Side-chain choices for a nanobody against an HNH endonuclease

Let's begin with a tryptophan. It sits in a helix of our target, an HNH endonuclease, at a site that also takes in a stretch of strand and a helical face of mixed hydrophobic and polar residues.

Here is the target: MQRKSDYSPEMIAFLAEHYPKAPVKDWMNEFNERFGTNKSKIALSGSCKRFGIKSGRTGQFEKGHVSHNKGKPHPLRGKAKETAFGGVRSNRPDDEKPLGATRICNKDGYLLVKVRMGTNAYELYHRILWSQHHGEIPPNHVIRFYDNSPEKLANPTIDNLFMVSRPVHCRLTQMKLSDIPMEHKETMILIAQIEQQIQDKS

And here is our starting nanobody: EVQLVESGGRLVRTGGSLRLSCAASGSTFSNYAMGWFRQAPGKEREVVALISTGDGTTWHADFVKGRFTISRDNAKNTVYLQMNSLKPEDTAVYYCAAANVHFDTLYWGQGTQVTVSS

Predicted starting complex, target first:
Amino acid sequence: MQRKSDYSPEMIAFLAEHYPKAPVKDWMNEFNERFGTNKSKIALSGSCKRFGIKSGRTGQFEKGHVSHNKGKPHPLRGKAKETAFGGVRSNRPDDEKPLGATRICNKDGYLLVKVRMGTNAYELYHRILWSQHHGEIPPNHVIRFYDNSPEKLANPTIDNLFMVSRPVHCRLTQMKLSDIPMEHKETMILIAQIEQQIQDKS
Amino acid sequence: EVQLVESGGRLVRTGGSLRLSCAASGSTFSNYAMGWFRQAPGKEREVVALISTGDGTTWHADFVKGRFTISRDNAKNTVYLQMNSLKPEDTAVYYCAAANVHFDTLYWGQGTQVTVSS
């Protein structure tokens, strides 16, 4: 069953283009046909609000109640700031790029997606993808890749992702999981998870 | 959610052999990595052998390598531990575990006692 909240960068770009210009009912069928989805009007509207995309249409006869949507918490906003390897250390003004714009972080090779205007506007796409499939990422948890080749980092898929606590993440880094052959990675991840669970109980 | 039941633990002599079984229920077994663990009196639980999802890769701790073999039968929702050349230091409660690596979750059985006499 396809997850209703699963949004690719191309889908985010479509939302950012259409939501400001027309009500969801006017483009919902085009969205679903183009991307092979069956998202409801409520799901699409909710995602636009979650991504910080403003409709602007209600602003034409300005009432104070419309302005609050910009400040709504994005579930990934704080978590994106927690990553040490995000490509957001550049000070160049990215305000001119539309929501849904993508870039590859030169330092770590991760895909970044613009999800709000202003500075610190980009978030890690693989964390967005995970949370769309599985819900909010708990505090002190990291989403990692099984296959960390450059192509896979730049093109995240849900089946290439897994979640670990930060202590387990540290163990996996120390054992250099990225250098371990794919056929052994699951076993090594499991060892790290078990060793951490044993340590936490002692 | 998965439920695990170990069986096959008993008293054996040094040098003997024993096969442990762990039956799983409640979820799609092939989606879980499986393992055998042991806990001797006064010691912490330790990993003995692991087998990845499906028909996947095995791993064995150095202290059992060459003597113990983990395997799984996905049709029977069962994981096995074949234990050969048993030593008194193998005396422990043996636990089966199932893991969903994607979510950092782990399920345990109740354990089965293995005792190796001199």
């Amino acid at each position: 069953m396809q997850r209703k909240s699963d949004y690719s960068p191309e889908m985010i770009a479509f939302l950012a283009e259409h939501y400001p210009k027309a009500p969801v009912k006017d483009w919902m069928n085009e969205f679903n046909e183009r991307f092979g989805t069956n998202k409801s009007k409520i799901a699409l509207s909710g995602s636009c609000k979650r991504f910080g995309i403003k409709s602007g249409r209600t602003g034409q006869f300005e009432k104070g109640h419309v302005s609050h949507n910009k400040g709504k918490p994005h579930p990934l906003r704080g978590k994106a700031k927690e990553t040490a390897f995000g490509g957001v250390r550049s000070n160049r003004p990215d305000d001119e790029k539309p929501l849904g714009a993508t870039r590859i972080c030169n330092k770590d090779g991760y895909l970044l997606v613009k999800v709000r205007m202003g500075t610190n506007a980009y978030e890690l796409y693989h964390r967005i993808l995970w949370s769309q499939h599985h819900g909010e990422i708990p505090p002190n948890h990291v989403i990692r890749f099984y296959d960390n080749s450059p192509e896979k980092l730049a093109n995240p898929t849900i089946d290439n992702l897994f979640m670990v606590s930060r202590p387990v993440h540290c163990r996996l880094t120390q054992m250099k999981l990225s250098d371990i052959p794919m056929e052994h990675k699951e076993t090594m991840i499991l060892i790290a998870q078990i060793e951490q669970q044993i340590q936490d109980k002692s | 959610e998965v439920q695990l039941v170990e069986s096959g633990g008993r008293l054996v002599r040094t040098g003997g052999s024993l096969r442990l079984s762990c039956a799983a229920s409640g979820s799609t077994f092939s989606n879980y990595a499986m393992g055998w663990f042991r806990q001797a009196p006064g010691k912490e639980r330790e990993v003995v052998a692991l087998i990845s999802t499906g028909d996947g890769t095995t791993w064995h701790a150095d202290f059992v390598k060459g003597r113990f073999t983990i395997s799984r039968d996905n049709a029977k929702n069962t994981v096995y531990l074949q234990m050969n050349s048993l030593k008194p230091e193998d005396t422990a409660v043996y636990y089966c575990a199932a893991a969903n690596v994607h979510f950092d979750t782990l399920y345990w059985g109740q354990g089965t006692q293995v005792t190796v006499s001199s």

Every structure and outcome here is a computer model's view of the interface, and none is a laboratory measurement. Numbering runs sequentially along each chain, with no antibody scheme. All mutations are in the binder, and each variant is compared with the best design so far, the reference.

1. We start in CDR2 with L to E at position 50, where the leucine lies against the target's T187, L190 and I191. The prediction is that this is likely a setback, so we keep leucine. The variant cannot be placed reliably on the target, plausibly because a charged carboxylate is costly to bury in such a hydrophobic patch.

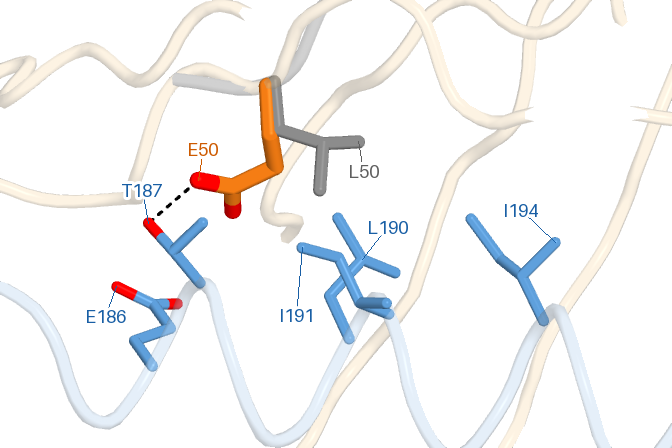
L to E at position 50, with the old side chain gray, the new one orange, and target residues including T187, L190 and I191 blue. Dashes in these pictures mark polar contacts in a single prediction; the text follows the consensus of the predictions, so the two can differ.

2. Next comes T to L at position 57, a CDR2 threonine that hydrogen-bonds to the backbone of target E183. With this mutation, predicted binding is maintained, and the reference stands. Leucine rests against the target's E183 and H184, while binder L106 reaches target Q197. The added packing may just repay the lost bond.

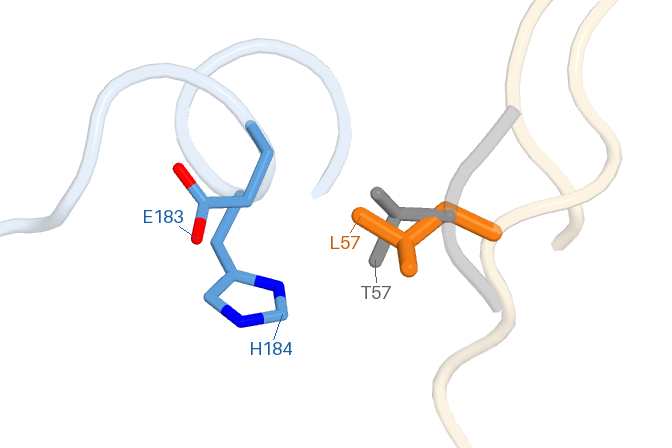
T to L at position 57, with target E183 and H184.

3. Now we evaluate V to Y at position 101, in CDR3. The valine nestles among target E186, I189 and L190, and its backbone hydrogen-bonds to Q193. The result is a looser predicted binder than the reference, so valine stays. We have no dependable structure to inspect, but the ring is probably too bulky here.

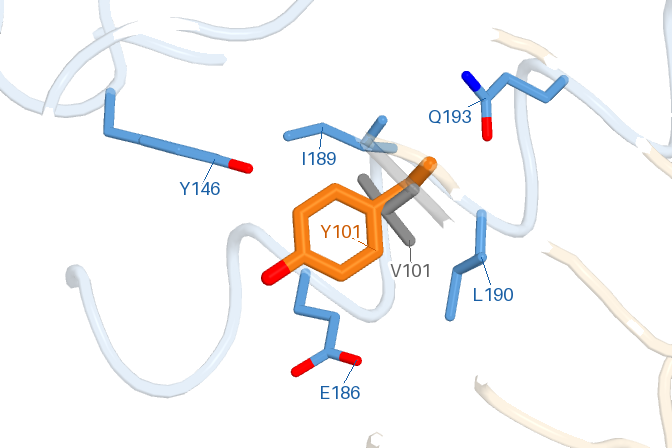
V to Y at position 101, with target Y146, E186, I189, L190 and Q193.

4. What about V to L at position 101, where valine meets the same target trio of E186, I189 and L190? This is computed to be a setback, and we set it aside. Again the binding arrangement is uncertain. Since leucine is also hydrophobic, we might suspect its shape: it branches one carbon farther from the backbone.

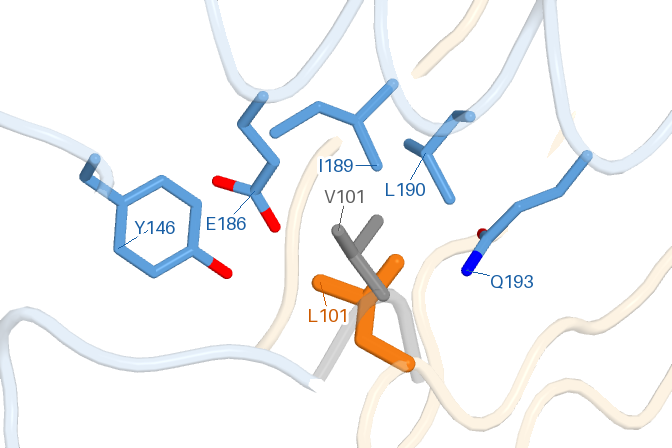
V to L at position 101, with target E186, I189 and L190.

5. Take V to I at position 101, again replacing the valine beside target E186, I189 and L190. With isoleucine in place, binding is expected to hold steady, and we stay with valine. Isoleucine preserves the old contacts and adds packing against target Y146 and Q193. Like valine, it branches at the beta carbon, which may be what this spot prefers.

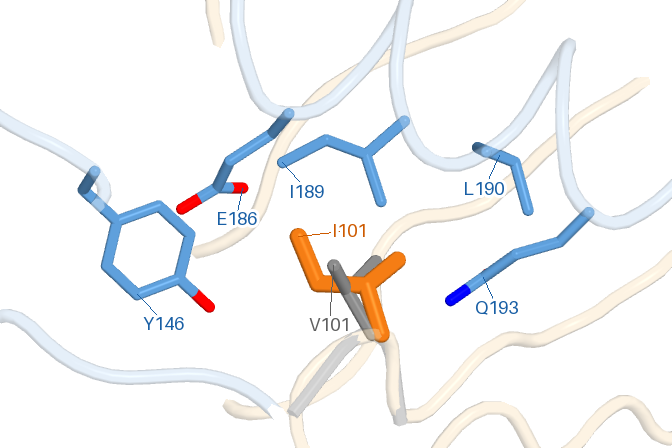
V to I at position 101, with target Y146, I189, L190 and Q193.

6. Next door, we examine H to G at position 102. The histidine touches and hydrogen-bonds to target Y146, and its backbone pairs with that of target M163. The variant is modelled to bind about as tightly as the reference, which we retain. Only the backbone bond survives, suggesting that the histidine ring contributes little overall.

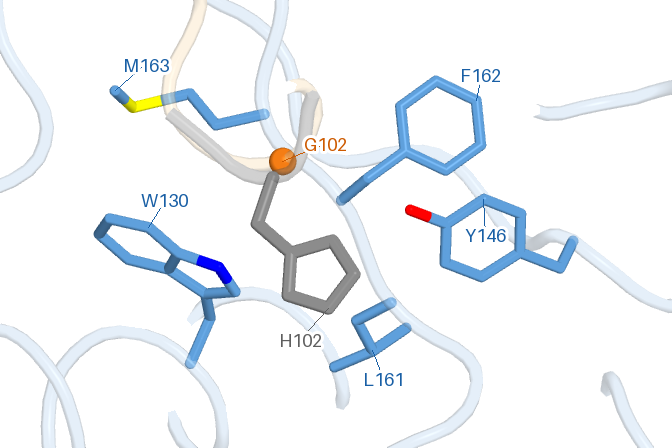
H to G at position 102, with target W130, Y146 and M163.

7. Back in CDR2, we have S to T at position 52, where serine only grazes target E186 and T187. This is a predicted improvement, and it becomes the reference. Threonine settles against E186. Elsewhere, binder A33 replaces A99 against target L190, binder L106 meets target Q197, and binder H102 loses its bond to target Y146. The extra methyl may fill a small gap and subtly reseat the loops.

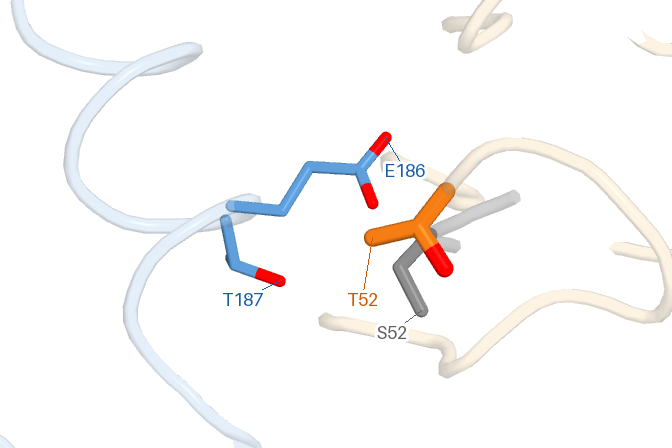
S to T at position 52, with target E186 and T187.

8. Consider H to K at position 102. In this reference, the histidine hydrogen-bonds to the target backbone at L161 and M163. With lysine there, predicted binding is enhanced, and we carry it forward. Lysine keeps both bonds, adds one to the backbone of target I158, and lies along target W130, H134 and F162. Its long hydrocarbon stem probably suits those rings while bringing an amine to backbone carbonyls, a reach that histidine and glycine lack.

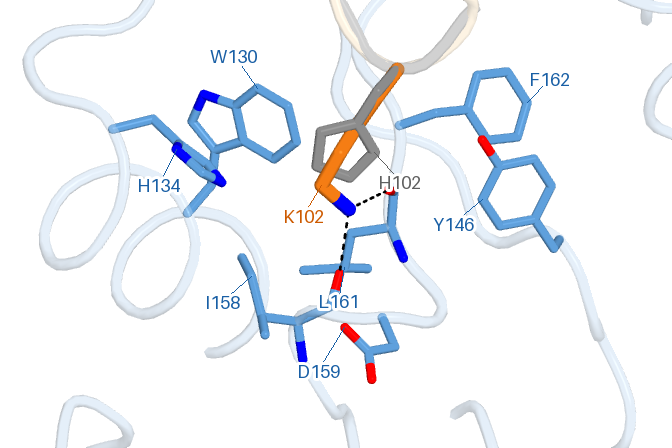
H to K at position 102, with target W130, H134, I158, L161 and F162.

9. Our next subject is G to S at position 54, a CDR2 glycine with no lasting hold on the target. The resulting binder is predicted to match the reference, so glycine remains. Serine does hydrogen-bond to target E186, but that may merely replace bonds both partners would make with water.

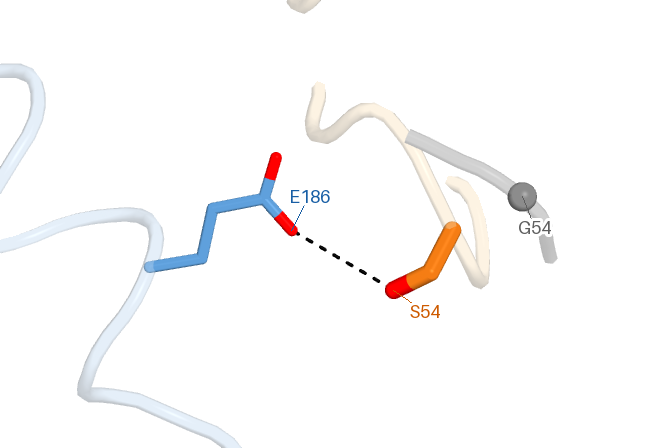
G to S at position 54, with target E186.

10. Now for T to Y at position 52, where threonine leans on target E186. The prediction is a large setback, and we keep threonine. Tyrosine still touches E186, but binder T53 loses its backbone bond to that glutamate, and binder L50 parts from target I191. Apparently there is room for an extra methyl here, while a whole ring displaces the neighbours.

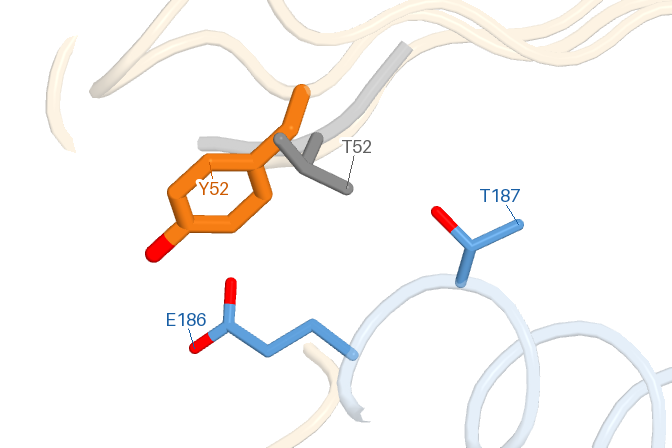
T to Y at position 52, with target E186 and T187.

11. Farther along CDR3 comes L to N at position 106, whose leucine covers target I194 and Q197. With this change, modelled binding is reduced, so leucine stays. Asparagine hydrogen-bonds to Q197 but gives up the packing. A polar link seems a poor substitute for nonpolar surface here.

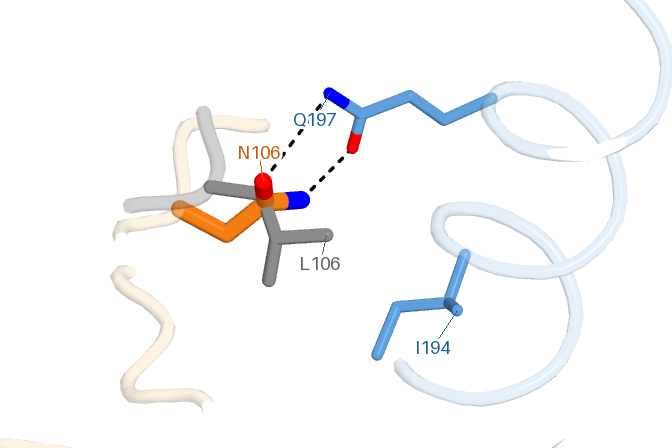
L to N at position 106, with target I194 and Q197.

12. We turn to N to L at position 100, a CDR3 asparagine that makes no consistent contact with the target. The result is a tighter predicted binder, and our new reference. Leucine makes no consistent contact either, although binder D104 gains a hydrogen bond to target Q193. The contacts offer no direct explanation; perhaps leucine influences the loop's shape.

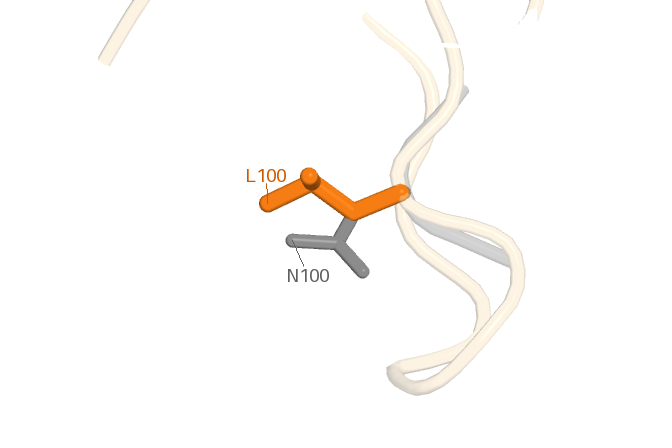
N to L at position 100, with no target residue near enough to draw.

13. Then there is D to N at position 104, also in CDR3. The aspartate touches target V164 and Q193, and hydrogen-bonds to Q193 and the backbone of S165. By prediction this is likely a wash, and the reference is unchanged. Asparagine keeps all but the S165 bond, while binder L50 and T52 lose touch with target I194 and T187, respectively. The negative charge appears dispensable.

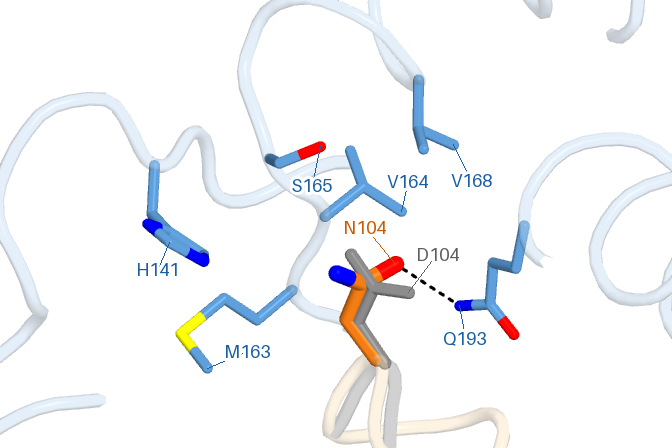
D to N at position 104, with target V164, S165 and Q193.

14. Look at A to L at position 99, a CDR3 alanine that just brushes target L190. With leucine substituted, binding is expected to weaken, so we retain alanine. Both the new leucine and binder A33 now press on L190, but binder L50 loses it, and binder T52 loses target T187. The larger side chain seems to gain its contact at CDR2's expense.

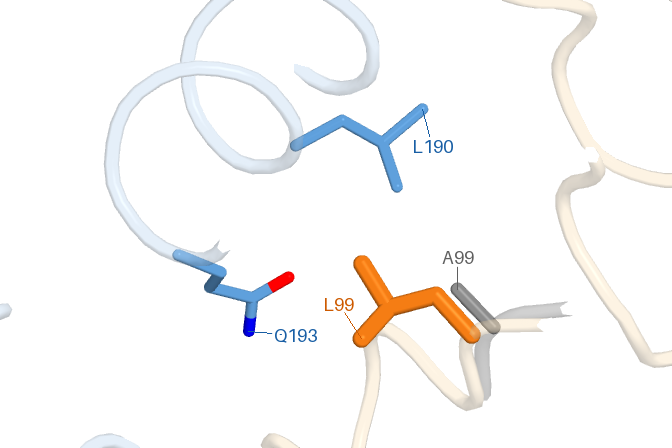
A to L at position 99, with target L190 and Q193.

15. We revisit V to L at position 101 in the current reference, where valine still contacts target E186, I189 and L190 and bonds through its backbone to Q193. The variant is a looser predicted binder and is not adopted. This time leucine can be placed, and it keeps those contacts. Binder A33 gains target L190, but binder D104 loses its bond to target Q193, consistent with leucine's shape disturbing the loop.

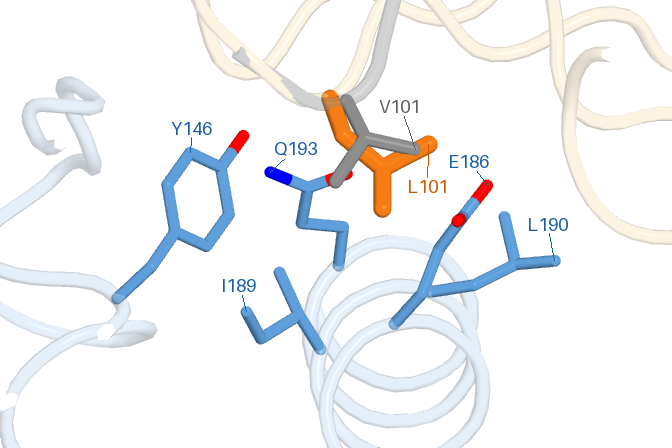
V to L at position 101, with target E186, I189, L190 and Q193.

The best design overall is variant 12, which combines S to T at position 52, N to L at position 100 and H to K at position 102. It is predicted to bind far better than the start, with a confidently modelled interface.

Here is its sequence: EVQLVESGGRLVRTGGSLRLSCAASGSTFSNYAMGWFRQAPGKEREVVALITTGDGTTWHADFVKGRFTISRDNAKNTVYLQMNSLKPEDTAVYYCAAALVKFDTLYWGQGTQVTVSS

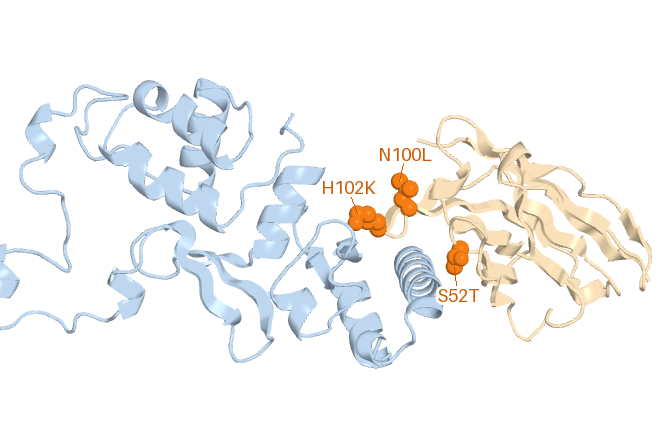
The whole final complex, with the target pale blue, the binder pale orange, and the side chains that differ from the start as orange spheres.

So what does this target want? The predictions favor hydrophobic cover for its helix around L190, I191 and I194, supplied by binder F37, L50, W59 and V101, with valine or isoleucine fitting at 101. Beside target E186, they favor a compact threonine at binder position 52, leaving T53 free to hydrogen-bond. At our tryptophan, target W130, binder F103 packs alongside K102, whose length and amine also suit the nearby target backbone. Binder position 104 can offer aspartate or asparagine to target Q193, and leucine is preferred at 106 and, for less clear reasons, at 100. The predictions argue against a negative charge at 50, an aromatic ring at 52 or 101, leucine at 99 or 101, and trading the packing at 106 for a hydrogen bond.